How does a small protein grip a helical surface where positive and negative charges lie side by side? A side chain that suits an arginine may be repelled by the glutamate next door, and any charge it covers needs a partner to replace the lost water. That was the problem posed by a siderophore-interacting protein from Clostridium, or possibly one domain of it.

The target sequence was: MDKELFRKTEGALYNYKTLIAEVENLKIAIAEEKKEYKGCSAITYEEKTAPTNKFNSTVENEVMTKDKQLSRLNEELEIKQLSIQRIENALEPLVDREKEIVELKYFKKLKTWEMVGERVNLSGDYCRNLGKDIIERVSKILFIEKCI

The starting minibinder, 94 residues long, was: DDDDEVVELENDNVLISVSPIAFEDEDDDDYFELFNMKGRNKEDDDGFFFALVWYEVGDDDEKKVFFYFEEIVNIDEEDLKEAKELFKEWVEER

Predicted complex (target, then binder):
């Protein structure tokens, strides 16, 4: 198996719980930006700033900045949601013991395979070898374009 | 020793955040360390990227650095090159 593909697969699993948390916080940030955007529009009707022939409105600059912010937040949200779905799809064929190994090593990030083995009543070496087999199978689904 | 902490690196054009993910040593000769890297251009607020990055140490203690950009949004090649150099320089100091 390609060593680079192996490491990419491990990285994706290690990052899974972080992706879940980031998606929830992105949803909150998007909701908060939408409230500020509507408030900014209301200020525009009330302020009556001293306009010139040149673009000089602070409110217009704030609206343009908020539109870019919302676009960036929504794009990041979509990308991370797809990444989560790809990981979940790749984990679906694993049997319960294999999912437990993934949970302990990659989601809970136990530092050693010996610690994983203690949790599942197996040797550290057995868990390490099973982990390698799991990554090989997950990588073929997670990075399907590299295997076709 | 603060090896598990998030590190922020920057130059005039880019800002990156490097977070340790994992660390593995299968043999004395196959040491590697994996990070989450996020970044943006400091002047352009609609661009960002995120990547998995790692280095490996071989028999000769040479560090080889690898980048896998998961997504790049409105970041040009010059800024990506600068982000890579920031990470490479940081790795050499470790």
């Amino acid at each position: 198996m390609d060593k680079e593909l192996f490491r990419k697969t491990e990285g994706a699993l290690y990052n899974y719980k972080t992706l879940i948390a980031e998606v929830e916080n992105l949803k909150i940030a998007i909701a908060e930006e939408k409230k500020e955007y509507k408030g900014c529009s209301a200020i525009t009707y009330e302020e009556k700033t001293a306009p010139t022939n040149k673009f000089n409105s602070t409110v217009e600059n704030e609206v343009m900045t908020k539109d870019k912010q919302l676009s960036r937040l929504n794009e990041e949200l979509e990308i991370k949601q797809l990444s989560i779905q790809r990981i979940e799809n790749a984990l679906e064929p694993l049997v319960d013991r294999e999912k437990e190994i993934v949970e302990l090593k990659y989601f809970k990030k136990l530092k050693t395979w010996e610690m994983v083995g203690e949790r599942v009543n197996l040797s550290g070496d057995y868990c390490r070898n099973l982990g390698k087999d799991i990554i090989e199978r997950v990588s073929k689904i997670l990075f399907i374009e590299k295997c076709i | 020793d603060d090896d598990d902490e998030v590190v922020e690196l920057e130059n005039d054009n880019v800002l990156i955040s490097v977070s340790p993910i994992a660390f593995e040593d299968e043999d004395d000769d196959d040491y590697f360390e994996l990070f989450n890297m996020k970044g943006r251009n400091k002047e352009d607020d609609d661009g960002f990227f995120f990547a998995l990055v790692w280095y490996e140490v071989g028999d000769d203690d040479e560090k080889k650095v690898f980048f896998y950009f998961e997504e790049i949004v409105n970041i040009d090649e010059e800024d990506l090159k600068e982000a890579k150099e920031l990470f490479k320089e940081w790795v050499e100091e470790r």

Every structure and outcome here was a prediction, with no measured affinity behind it. A script chose the substitutions, always in the binder, and each design was compared with the best so far, the incumbent.

We begin with W54Y, on the binder's fourth strand, where tryptophan lay against target E4 and R7. The design ranked better and became the incumbent. Tyrosine kept only R7, while binder F66 reached target E4 and binder D46 paired with target K68, so the benefit may have arisen indirectly.

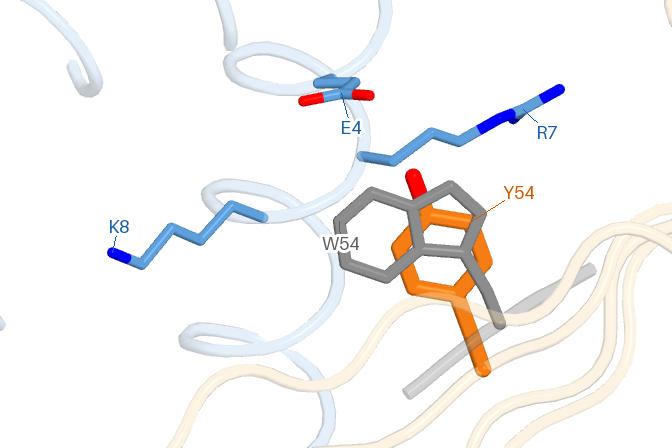
W54Y beside target E4, R7 and K8, with the old side chain gray, the new one orange and target residues blue. Only one of the repeated predictions is pictured each time, with dashes for its possible hydrogen bonds; some don't hold up in repeat predictions, and the text doesn't count them.

Next came F32Y+Y68D. On the third strand, F32 had packed against target R7; on the fifth, Y68 had rested on target K8. The predicted gain was large, and both were carried forward. In a shifted pose, Y32 kept R7 and hydrogen-bonded to target E10, while D68 formed a salt bridge with K8. Binder E26 and L34 also engaged R7. Giving charged groups polar partners plausibly helped, though neither substitution could be credited alone.

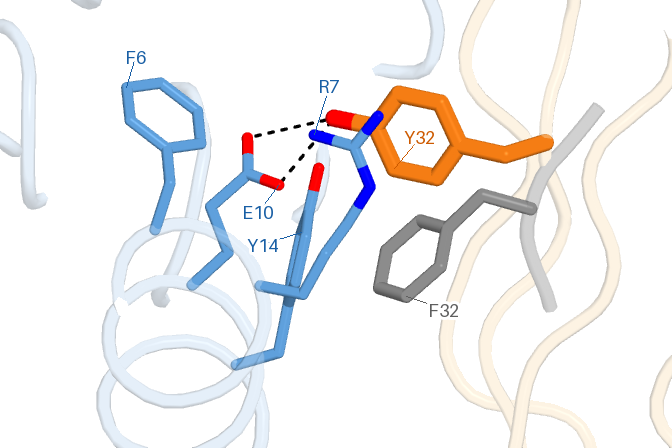
F32Y with target F6, R7, E10 and Y14.

E24D+D46V altered a strand and a loop. Binder E24 had hydrogen-bonded to target Y14 and paired with K105, despite the nearby negative E10; binder D46 grazed target R72. This design ranked far worse. The pose moved, and the shorter D24 kept Y14 but lost K105, while valine still only brushed R72. Lost reach may have mattered, but the two effects were entangled.

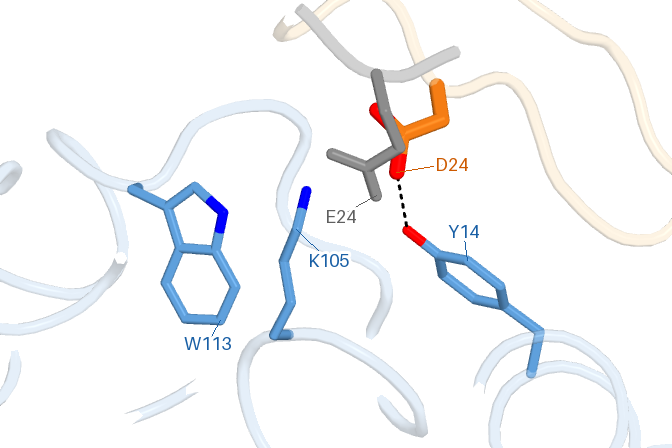
E24D with target Y14, K105 and W113.

F49Q replaced a fourth-strand phenylalanine that had no stable contact with the target. A large predicted loss followed. Glutamine skimmed target K80, the binder shifted, and its N36 lost a hydrogen bond to target N15. Perhaps the ring had supported the binder's own fold.

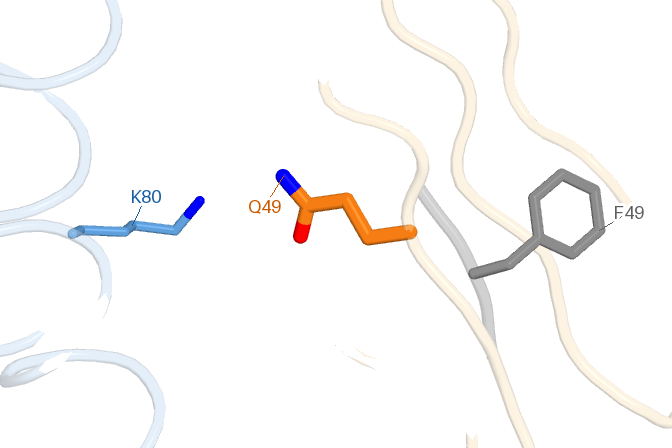
F49Q near target K80.

G58D changed a loop glycine that also lacked a lasting target contact. It ranked far below the incumbent. Aspartate found no partner, and the pose changed. Local contacts offered no explanation, though glycine permits backbone angles that this loop may have needed.

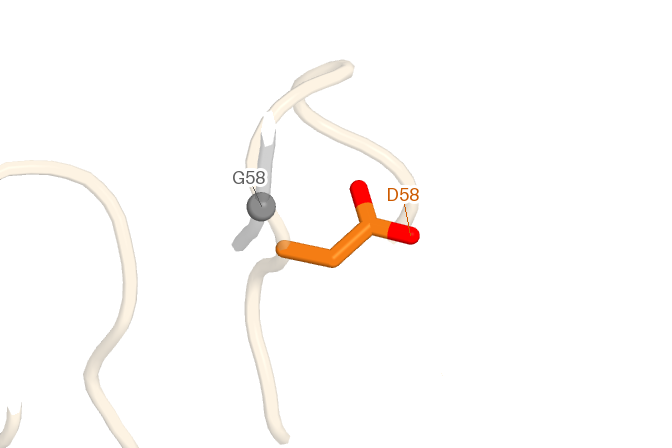
G58D, with no target residue close enough to draw.

With L52I, the question was shape: this fourth-strand leucine packed against target G11. The predicted loss was large. Isoleucine made only glancing contact with target G11, A12 and N15 as the binder moved. Glycine leaves a shallow hollow on a helix, and a side chain branching nearer its backbone probably filled it less well.

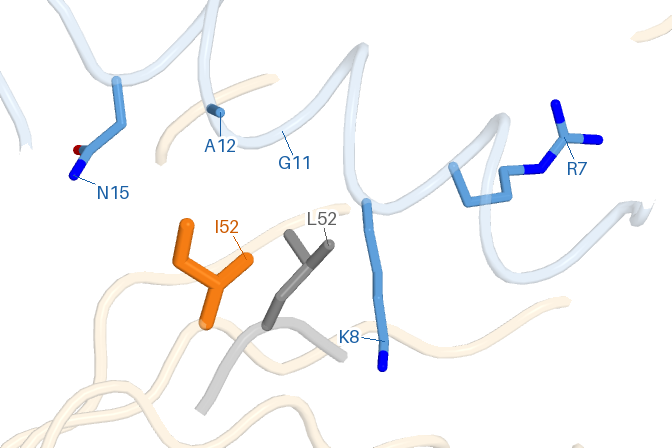
L52I facing target R7, K8, G11, A12 and N15.

D46S took the charge from the loop residue that grazed target R72. The design ranked much worse. Serine held no steady contact, and the pose shifted. Aspartate may have offered electrostatic attraction or shaped the loop, either of which would also fit the earlier valine result.

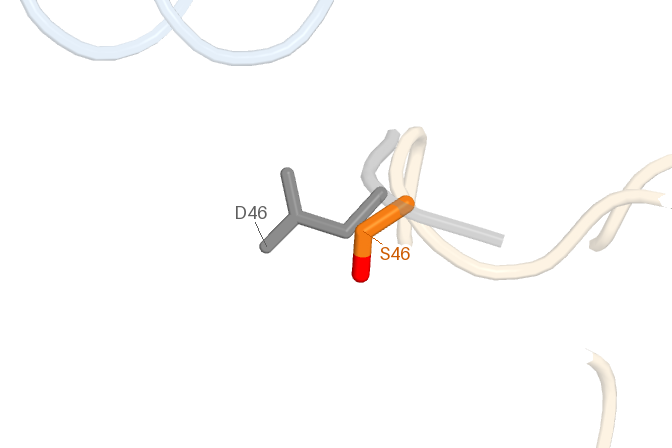
D46S, with the old binder laid onto the new pose and no target residue near enough to draw.

N36T altered the third-strand asparagine that hydrogen-bonded to target N15. It brought a large predicted loss. Threonine scarcely met N15, and binder L34 came off target R7. Its hydroxyl presumably fell short of where the amide had reached.

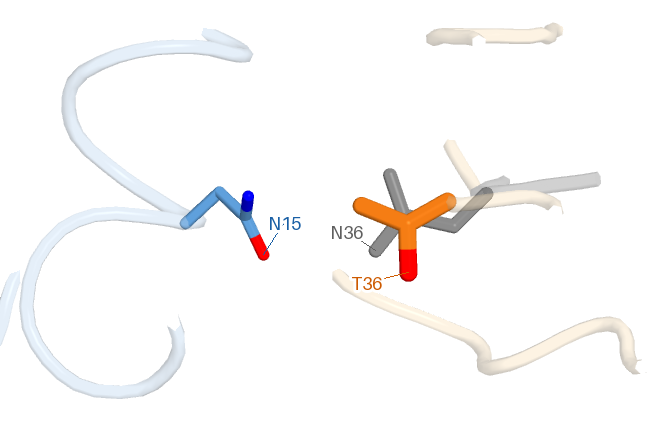
N36T opposite target N15.

D68Y+E71V changed the fifth strand, where D68 paired with target K8 and E71 sat near the like-charged target E76. The pair ranked far worse. Tyrosine packed on target E4 and K8, and valine on I79, but the pose shifted and the K8 salt bridge vanished, as did the one between binder E26 and target R7. Added packing and relieved repulsion apparently could not compensate, although blame could not be divided.

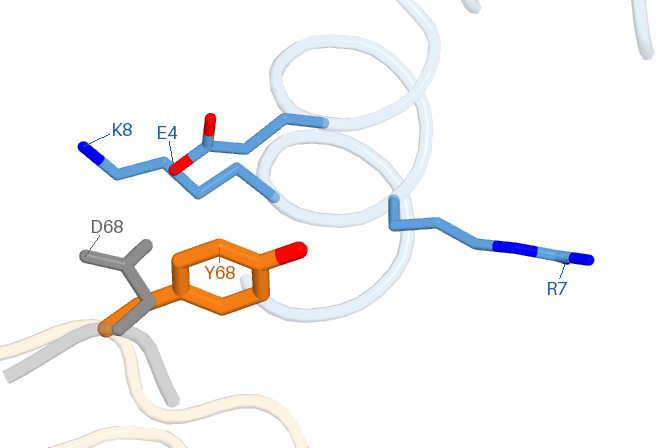
D68Y with target E4, R7 and K8.

E24N neutralized the second-strand glutamate that held target Y14 and K105 beside E10. The result was a predicted loss. Asparagine made no steady contact, and binder E26 let go of target R7. As with aspartate, a shorter side chain missed K105, suggesting that glutamate's reach was worth the nearby repulsion.

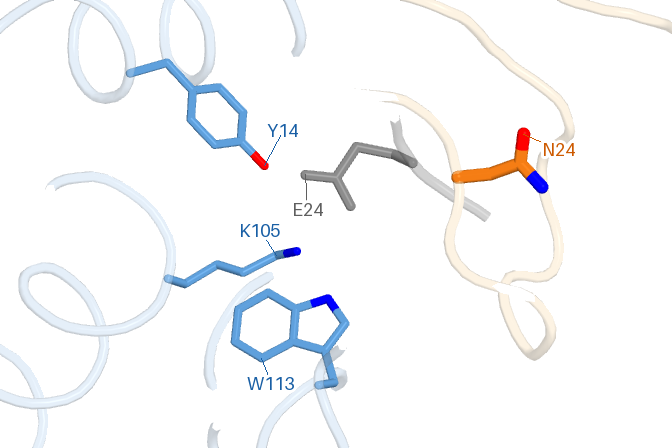
E24N with target Y14, K105 and W113.

L52F put an aromatic ring where leucine met target G11. This design ranked worse. Phenylalanine touched target R7, K8 and G11, but the binder moved and its E26 lost R7. Together with isoleucine, this suggested a spot sensitive to shape, where being hydrophobic was insufficient.

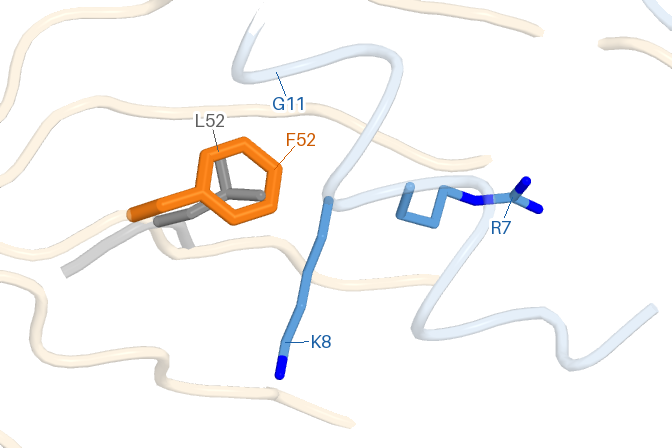
L52F against target R7, K8 and G11.

K38Y+F49Q combined changes at a third-strand lysine, then only brushing target E22, and the phenylalanine with no steady target contact. The design ranked far worse. No reliable pose emerged, so new contacts could not be read. F49Q had been damaging alone and might have sufficed here.

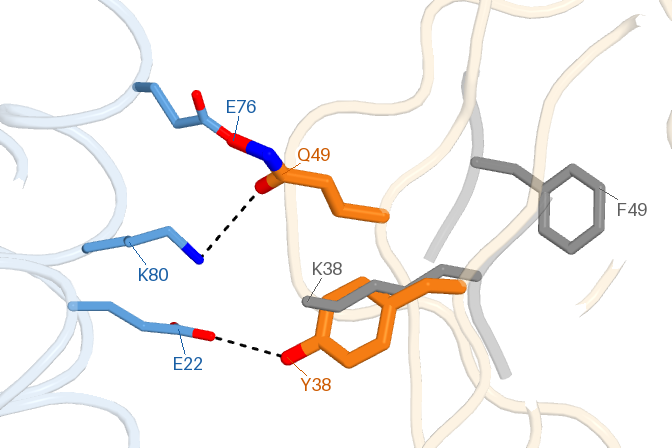
K38Y+F49Q with target E22, E76 and K80.

E26Y replaced the second-strand glutamate that paired with target R7. The predicted loss was large. Tyrosine packed on R7 and hydrogen-bonded to target E10, but in the altered pose binder L34, N36 and L52 lost their holds on target R7, N15 and G11, respectively. Contacts like those of binder Y32 seemed a poor exchange for a charge pair here.

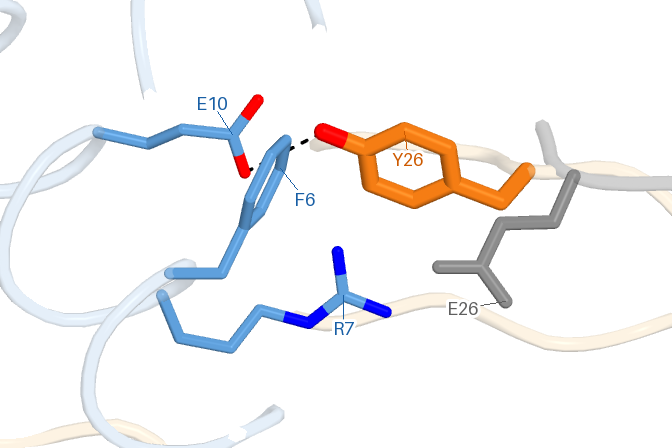
E26Y with target F6, R7 and E10.

E56W changed a fourth-strand glutamate that formed salt bridges with target K3 and R7. It ranked far behind the incumbent. Tryptophan lay on target E4 and R7, the pose shifted, and binder Y32 lost its bond to target E10. Other binder acids took up K3 and R7, but the bulky ring probably disrupted the original arrangement.

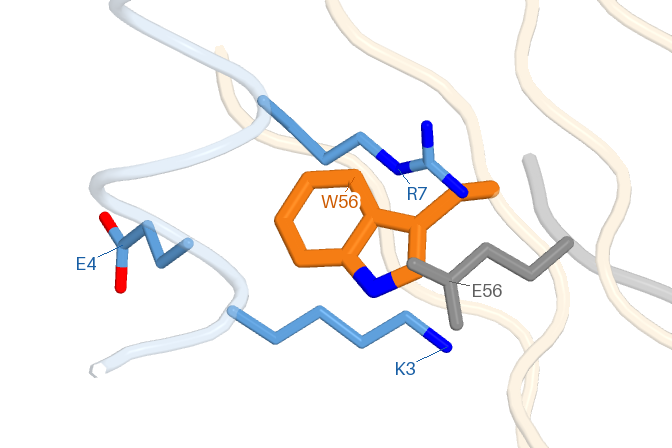
E56W with target K3, E4 and R7.

Y54W restored tryptophan where tyrosine packed on target R7. A predicted gain made this design the incumbent. The larger ring covered target E4 as well as R7. The opposite substitution had helped earlier, but Y32 and D68 had since arrived and the pose had moved, so the preference probably depended on its surroundings.

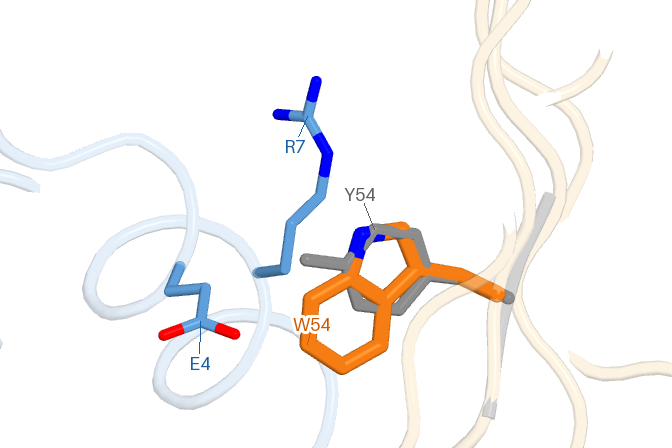
Y54W against target E4 and R7.

F49Q+L52I changed both the phenylalanine without a stable target contact and the leucine over target G11. The design ranked far worse. Glutamine grazed target E22 and K80, and isoleucine kept G11, but the binder shifted and its L34 left target Y14. Each substitution had been costly alone, and possibly the same problems of fold and shape persisted.

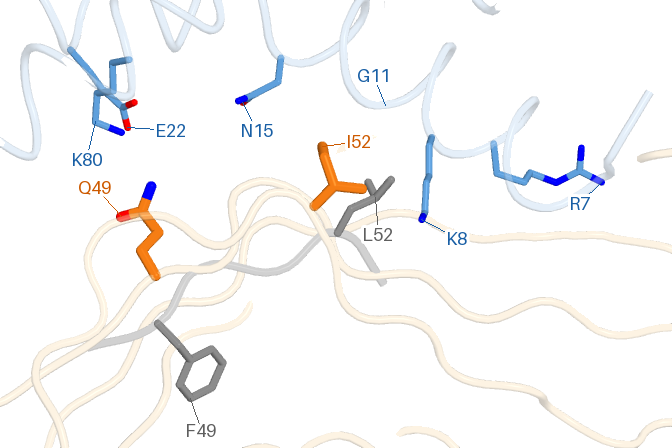
F49Q+L52I with target R7, K8, G11, N15, E22 and K80.

K38Y was tested alone, on a lysine that now formed a salt bridge with target E22. The ranking was essentially unchanged, and the incumbent stayed. Tyrosine made no lasting contact, suggesting that this bridge contributed little and that F49Q had been the main liability in their pairing.

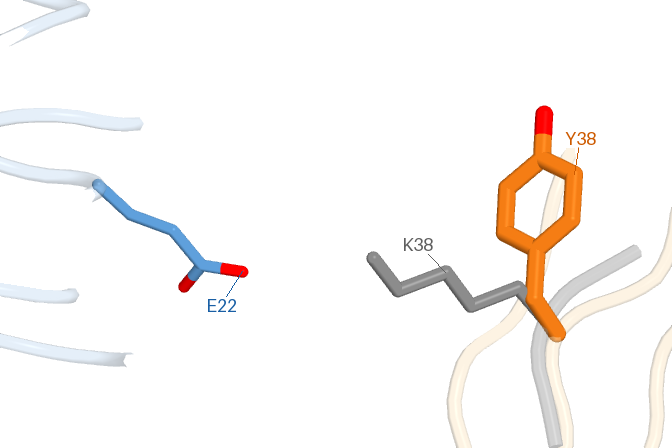
K38Y near target E22.

The best design overall was the one produced by Y54W, which differed from the start only by F32Y+Y68D. It ranked far better than the start, with a confidently predicted interface.

Its sequence was: DDDDEVVELENDNVLISVSPIAFEDEDDDDYYELFNMKGRNKEDDDGFFFALVWYEVGDDDEKKVFFDFEEIVNIDEEDLKEAKELFKEWVEER

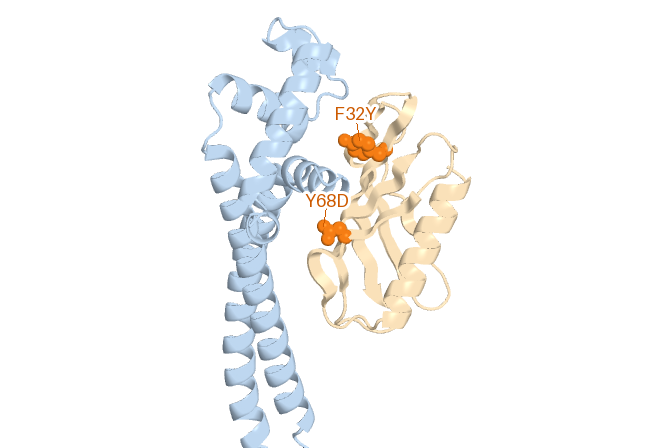
The final complex, with the target pale blue, the binder pale orange and side chains differing from the start as orange spheres.

So what did this target want? The predictions favored surrounding target R7 with acids at binder positions 26 and 56 and packing from binder Y32, L34 and W54, although the best ring at 54 depended on context. They favored tyrosine at 32, bonding to target E10, together with aspartate at 68, pairing with target K8. Binder position 24 did best with glutamate reaching target Y14 and K105, position 36 with an amide for target N15, and position 52 with leucine over target G11. Binder I21, A22 and L34 covered target Y14.

The modelled results argued against shortening those polar side chains, trading the acids around target R7 for rings, or reshaping binder L52. They also warned against treating binder D46, F49 and G58 as free positions merely because they touched the target little or not at all.